The target is a tail fiber protein, whose residues carry no prefix here: MKITHKKEEVTTVDLNSLPSGTVFRFPDNTTLYVKGSVSESPNVTINSDRAITLRLSDGNVTAPSIWCRVIPVSAELLVDNT

The starting antibody Fv, numbered sequentially along its heavy (H:) and light (L:) chains, is: VH: QVQLVQSGAEVKKPGSSVKVSCKASGGSVSNFVISWVRQAPGQGLEWMGWIVPILGLTNYAQKFQGRVIITADESSNTAYMELNSLKSEDTAVYYCAKDLGGLSLVKMKGDDDDLDIWGQGTMVTVSS VL: DIVLTQTPLSLPVSLGDQASISCRSSQSSEYYKSGSYVHWYLQKPGQSPKLLIYKASNRASGVPDRFSGSGSGTDFTLKISRVEAEDLGVYFCSQEDYENRITFGAGTKLELK

All structures and binding changes here come from a computational model, not from measurement.

## Mutant 1: H:L57->M + L:Y37->R

H:L57 rests against target V61. L:Y37 hydrogen-bonds to the side chain and backbone of D49 while lying against R50 and S65.

The mutant is predicted to bind more weakly, so the starting Fv remains the working design. Methionine keeps the V61 contact. Arginine forms a salt bridge with D49, but gives up the tyrosine's packing and puts a positive charge beside R50, while L:Y31 loses F26. The arginine is the likelier culprit, though it is not tested alone.

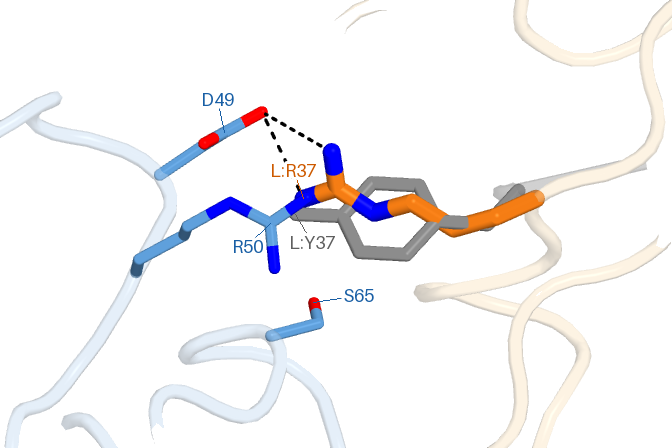
L:Y37->R beside D49, R50 and S65, with the old side chain gray, the new one orange and target residues blue. Dashes in these pictures mark polar contacts in a single prediction; some don't hold up in repeat predictions, and the text doesn't count them.

## Mutant 2: H:K107->P + L:Y32->E

H:K107, in CDR-H3, pairs its backbone with that of T45, and L:Y32 sits against C68.

Predicted affinity falls. Proline touches T45 without hydrogen bonding, glutamate only grazes S65, and neighbouring CDR-H3 contacts with V44 and N47 disappear. Proline has no amide hydrogen and restricts the backbone, which probably disrupts the pairing. Losing the aromatic ring at C68 may add to the cost.

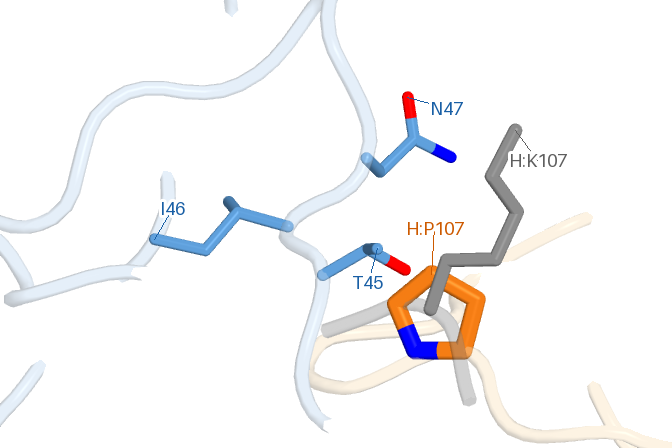
H:K107->P with target T45, I46 and N47.

## Mutant 3: H:S104->Q

The backbone of H:S104 makes a hydrogen bond to N47.

Predicted affinity is essentially unchanged, and serine stays. With glutamine the bond is gone, leaving only light contact with N47 and R50. That suggests the bond contributes little and the longer side chain finds nothing useful to hold.

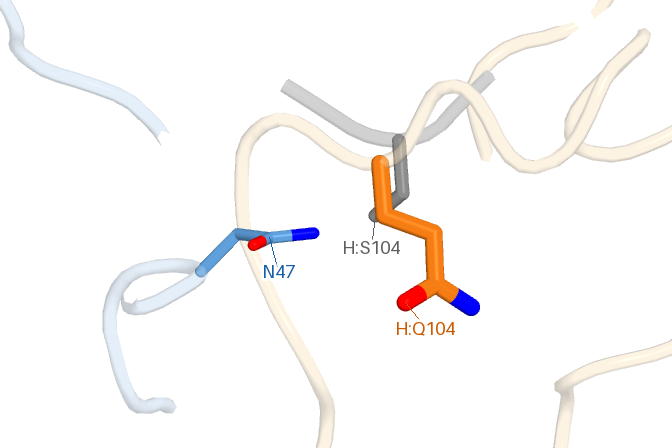
H:S104->Q next to target N47.

## Mutant 4: H:L105->F

H:L105, in CDR-H3, leans on A63.

The modelled interaction gets stronger, and H:F105 enters the working design. Phenylalanine retains A63 and also reaches I52, V61 and T62. The likely explanation is that the broad ring covers a largely nonpolar patch of which leucine reaches only the edge.

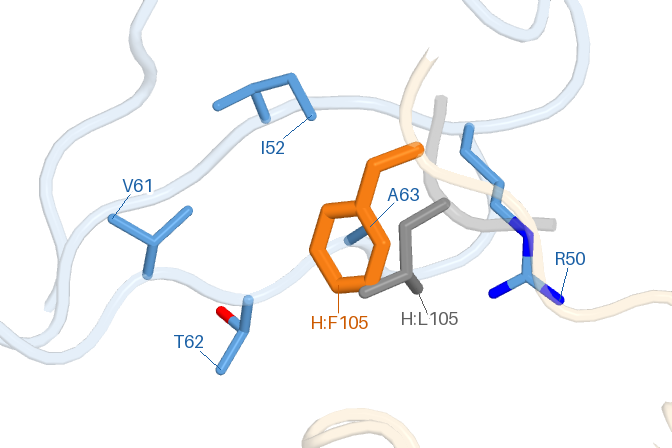
H:L105->F among target R50, I52, V61, T62 and A63.

## Mutant 5: H:K109->I + L:N100->D

H:K109 lies against N43, with a hydrogen bond between their backbones. L:N100 touches A63 and bonds to its backbone.

This pair underperforms in silico and is dropped. Both new residues preserve those interactions, and aspartate even adds contact with T62 and a salt bridge to R50. Elsewhere, H:F105 loses T62 and L:Y32 loses C68. Those losses, or the cost of partly burying a charge, may outweigh the new bridge, but the contacts give no clear answer.

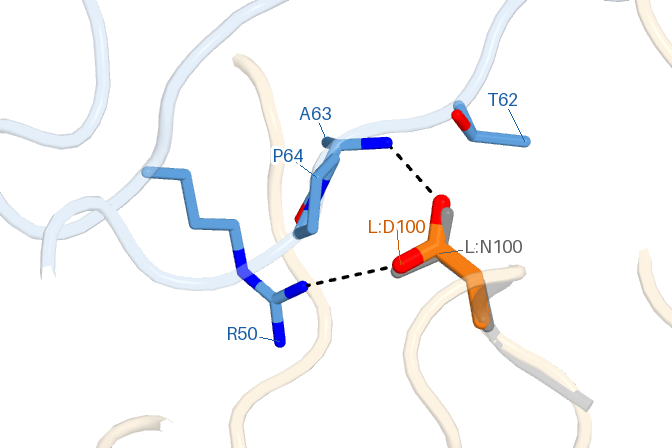
L:N100->D with target R50, T62, A63 and P64.

## Mutant 6: H:K107->T + L:Y31->I

H:K107 holds T45 through its backbone. In the working design, L:Y31 rests on P27, hydrogen-bonds to that residue's backbone, and pairs its own backbone with that of R69.

The mutant performs about the same in silico, and neither substitution is kept. Both backbone pairings survive, threonine adds a bond to N47, and isoleucine touches F26, P27 and D28. Nearby, L:Y32 trades C68 for F26 and D28, and L:Y98 loses its bond to N29. Gains and losses may simply cancel around an intact backbone arrangement.

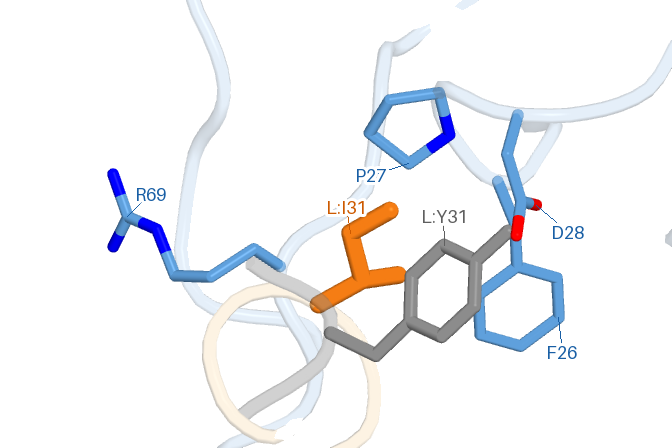
L:Y31->I near target F26, P27, D28 and R69.

## Mutant 7: H:M108->P + H:L115->D

H:M108 contacts V44, whereas H:L115, further along CDR-H3, has no consistent contact with the target.

Predicted affinity holds level, so the working design stands. Proline only brushes N43 and V44, and aspartate also finds no steady partner. H:K109 now settles against P42 and V44, which may make up for the missing methionine.

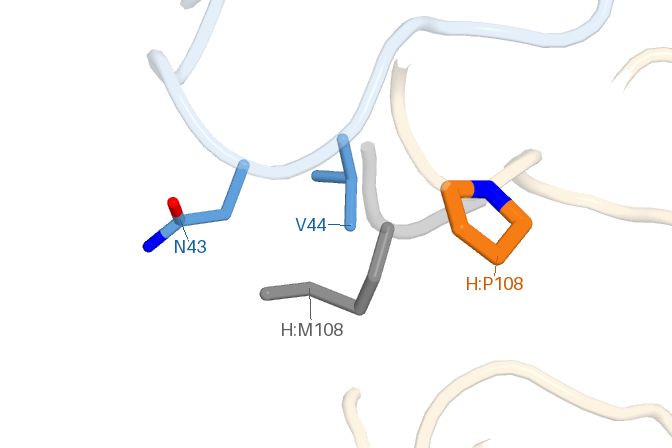
H:M108->P beside target N43 and V44.

## Mutant 8: H:S104->A + L:Y31->Q

In the current working design, H:S104 only skims N47 and R50. L:Y31 has its packing and hydrogen bond at P27, plus the backbone link to R69.

Predicted affinity is lower for this combination. The alanine backbone bonds to N47, and glutamine keeps the R69 link and P27 contact but not the hydrogen bond to P27. H:F105 also loses T62, and H:M108 loses V44. A flexible polar side chain may suit the P27 surface less well than tyrosine or isoleucine, although the alanine could share responsibility.

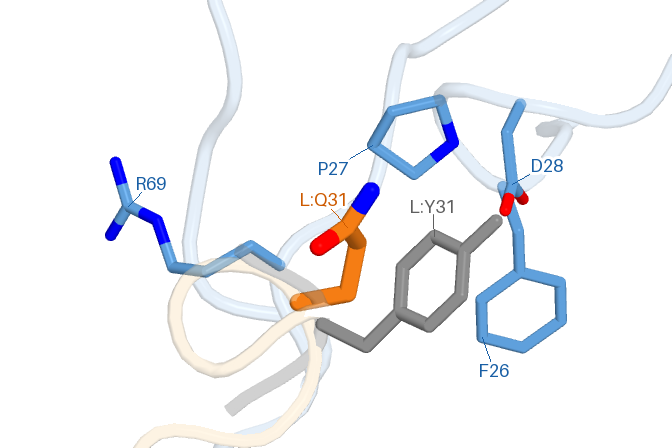
L:Y31->Q with target F26, P27, D28 and R69.

## Mutant 9: H:V106->Y + L:E99->D

H:V106 touches V44. L:E99, in CDR-L3, forms a salt bridge with R55, hydrogen-bonds to Y33, and lies against Y33 and T62.

The mutant is predicted to bind more tightly, and both substitutions join H:F105 in the working design. Tyrosine spans V44 and I46. Aspartate keeps the salt bridge and hydrogen bond without glutamate's packing. Wider coverage by the ring could help, as could making the same polar bonds with a shorter, less flexible acid. This comparison cannot separate the two.

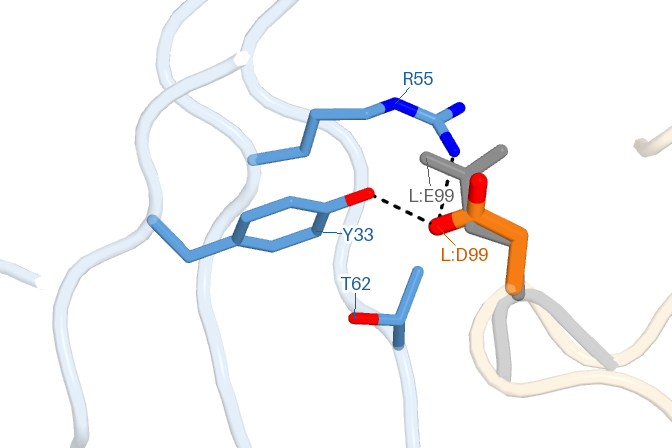
L:E99->D facing target Y33, R55 and T62.

## Mutant 10: H:L55->M + L:Y37->D

H:L55, in CDR-H2, has no stable target contact, while L:Y37 bonds to D49 and lies across R50 and S65.

Predicted affinity falls sharply. Methionine just reaches V61, and aspartate keeps none of the tyrosine's interactions. H:F105 gains a backbone bond to N47 but loses T62. A short acid probably cannot fill the ring's space and may be repelled by D49, though the methionine's share is unresolved here.

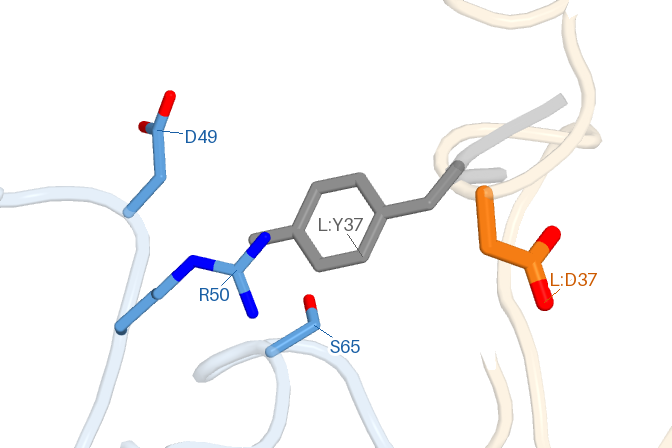
L:Y37->D with target D49, R50 and S65.

## Mutant 11: H:K109->Q + L:D99->H

H:K109 meets N43 through both packing and a backbone bond. L:D99 engages Y33 and R55.

The modelled interaction gets much weaker. Glutamine retains the backbone bond but not the packing. Histidine hydrogen-bonds to Y33 and R55 and rests against the arginine, yet the salt bridge is gone. Hydrogen bonds may be a poor replacement for a negative charge here. However, both mutants that replace H:K109 underperform, so the lysine may matter too.

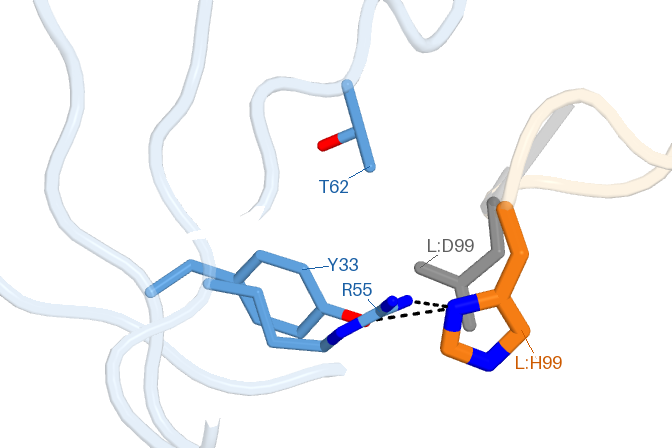
L:D99->H beside target Y33, R55 and T62.

## Mutant 12: H:K107->P + L:Y37->G

H:K107 supplies the backbone pairing with T45, and L:Y37 contacts D49, R50 and S65.

This mutant underperforms by a wide margin in silico. Proline again touches T45 without bonding to it, and H:K109 also lets go of N43. Glycine makes no lasting contact, and a new one between L:K33 and W67 does not compensate. The size of the loss probably reflects damage to separate anchors on the heavy and light chains.

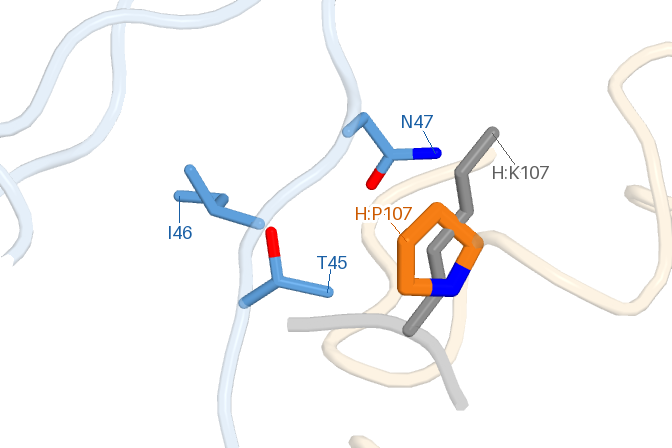
H:K107->P near target T45, I46 and N47, with the old binder overlaid on the new pose.

## Mutant 13: L:S34->L

L:S34, in CDR-L1, makes only glancing contact with W67.

Predicted affinity is far lower with leucine. It finds no steady contact, and L:Y37 loses its hydrogen bond to the D49 backbone. The bulkier residue may distort the loop that positions this tyrosine, although the visible changes are small for so large an effect. A residue can evidently matter while hardly meeting the target.

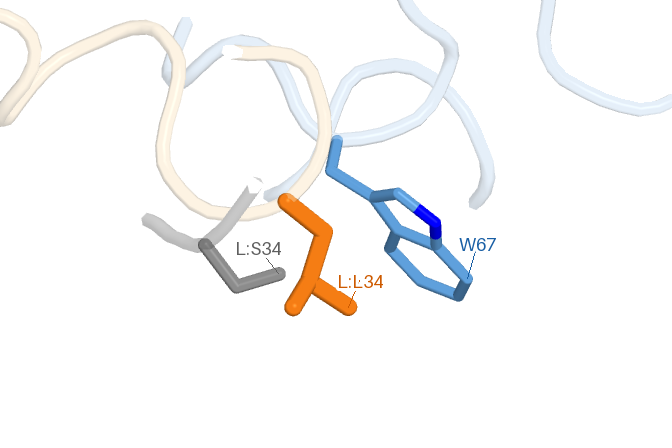
L:S34->L next to target W67.

## Mutant 14: H:Y106->S

H:Y106 covers V44 and I46.

The modelled interaction is about as strong as before, and tyrosine is retained. Serine only brushes V44, T45 and I46. H:M108 loses V44, while H:K109 gains packing and a hydrogen bond at P42. The ring appears dispensable, which hints that L:D99 drives the gain in mutant 9, although the new P42 contacts could be masking a loss.

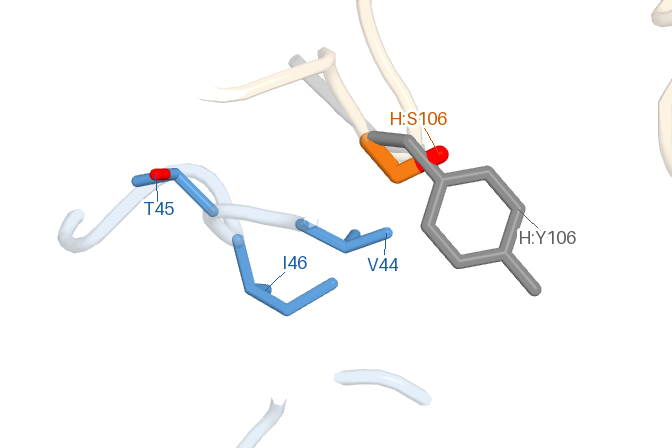
H:Y106->S along target V44, T45 and I46.

## Mutant 15: H:L57->W

H:L57, in CDR-H2, sits against V61 on a target strand.

Predicted affinity hardly moves, so leucine stays. Tryptophan reaches both V61 and T62, while H:F105 gives up T62 and picks up R50 and a backbone bond to N47. The extra bulk seems to redistribute contacts without improving the overall fit.

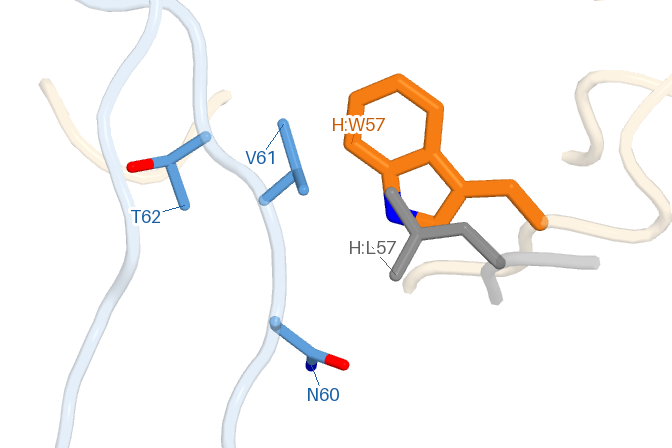
H:L57->W with target N60, V61 and T62.

## Mutant 16: L:Y37->D

This substitution from mutant 10 now comes alone, replacing the tyrosine that bonds to D49 and rests on R50 and S65.

The mutant is predicted to bind more weakly. Aspartate again has no steady partner, and the backbone bond that H:F105 gains with N47 does not offset that. This isolates a cost at L:Y37, most likely the lost packing and hydrogen bonds. The steeper fall in mutant 10 suggests that H:L55->M adds a penalty there, which the contacts do not explain.

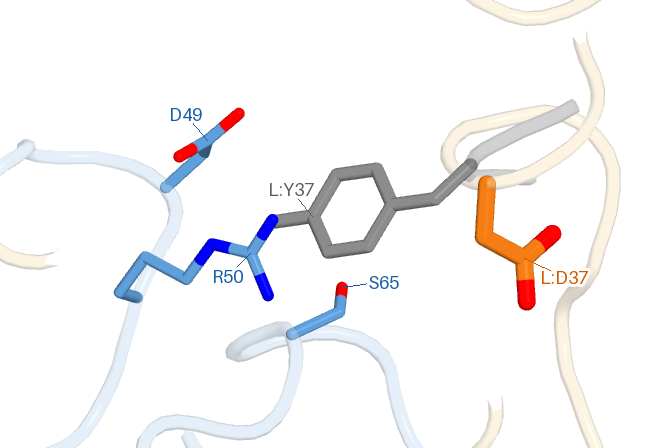
L:Y37->D as a single substitution, near target D49, R50 and S65.

## Mutant 17: H:L103->V + L:Y98->R

H:L103 lightly touches R50. L:Y98 lies against F26 and hydrogen-bonds to N29.

Predicted affinity is lower, and neither substitution is adopted. Valine remains at the fringe of R50. Arginine keeps the F26 contact and exchanges the N29 bond for a salt bridge with D28. CDR-H3 gains backbone bonds to R50 and N47, though H:F105 loses T62. An aromatic ring may suit F26 better than a flexible charged chain does, but an effect of the valine cannot be excluded.

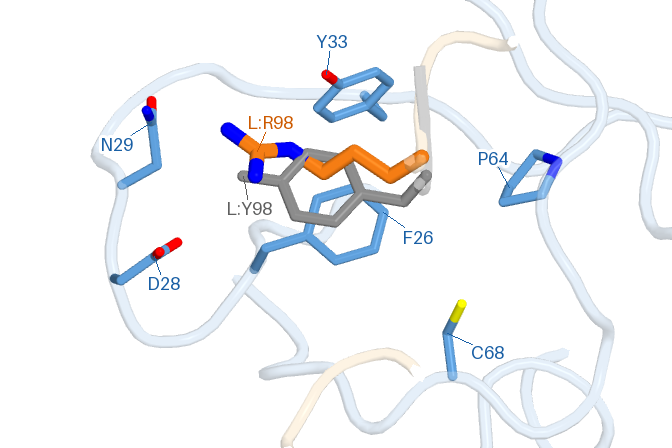
L:Y98->R among target F26, D28, N29, Y33, P64 and C68.

## The final design and what the predictions favor

The best design is mutant 9, which carries H:L105->F + H:V106->Y + L:E99->D relative to the start: VH: QVQLVQSGAEVKKPGSSVKVSCKASGGSVSNFVISWVRQAPGQGLEWMGWIVPILGLTNYAQKFQGRVIITADESSNTAYMELNSLKSEDTAVYYCAKDLGGLSFYKMKGDDDDLDIWGQGTMVTVSS VL: DIVLTQTPLSLPVSLGDQASISCRSSQSSEYYKSGSYVHWYLQKPGQSPKLLIYKASNRASGVPDRFSGSGSGTDFTLKISRVEAEDLGVYFCSQEDYDNRITFGAGTKLELK

Its predicted affinity is far higher than that of the starting Fv, although the modelled interface is only moderately confident.

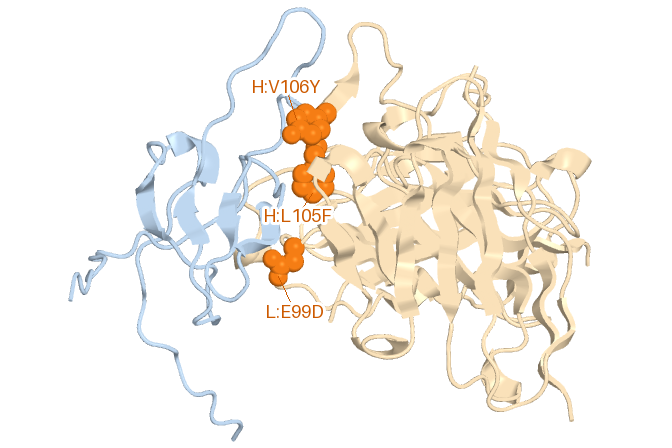
The whole final complex, with the target pale blue, the binder pale orange and side chains that differ from the start as orange spheres.

On the heavy chain, the predictions favor an aromatic ring at H:105 over I52, V61, T62 and A63, the only gain traced to a single substitution. They also favor a CDR-H3 backbone that can pair with T45 and N43 through H:107 and H:109. Lysine or threonine appears acceptable at H:107, while lysine is the safer choice at H:109. H:57, H:104 and H:106 each tolerate a change in size.

On the light chain, they favor tyrosine at L:37 against D49, R50 and S65, and an acid at L:99, probably aspartate, facing R55 and Y33. Small serine is preferred to leucine at L:34. Paired substitutions give more tentative support to tyrosine at L:32 and L:98, tyrosine or isoleucine at L:31, and asparagine at L:100. The final model also has salt bridges from L:K33 to D14, L:K55 to D49 and L:E96 to R50, none of them probed by substitution.

The predictions argue against proline at H:107, bulk at L:34, replacing L:Y37 and removing the charge at L:99. They also give no support to chasing extra salt bridges, since the mutants that add one to D49, R50 or D28 all underperform in silico.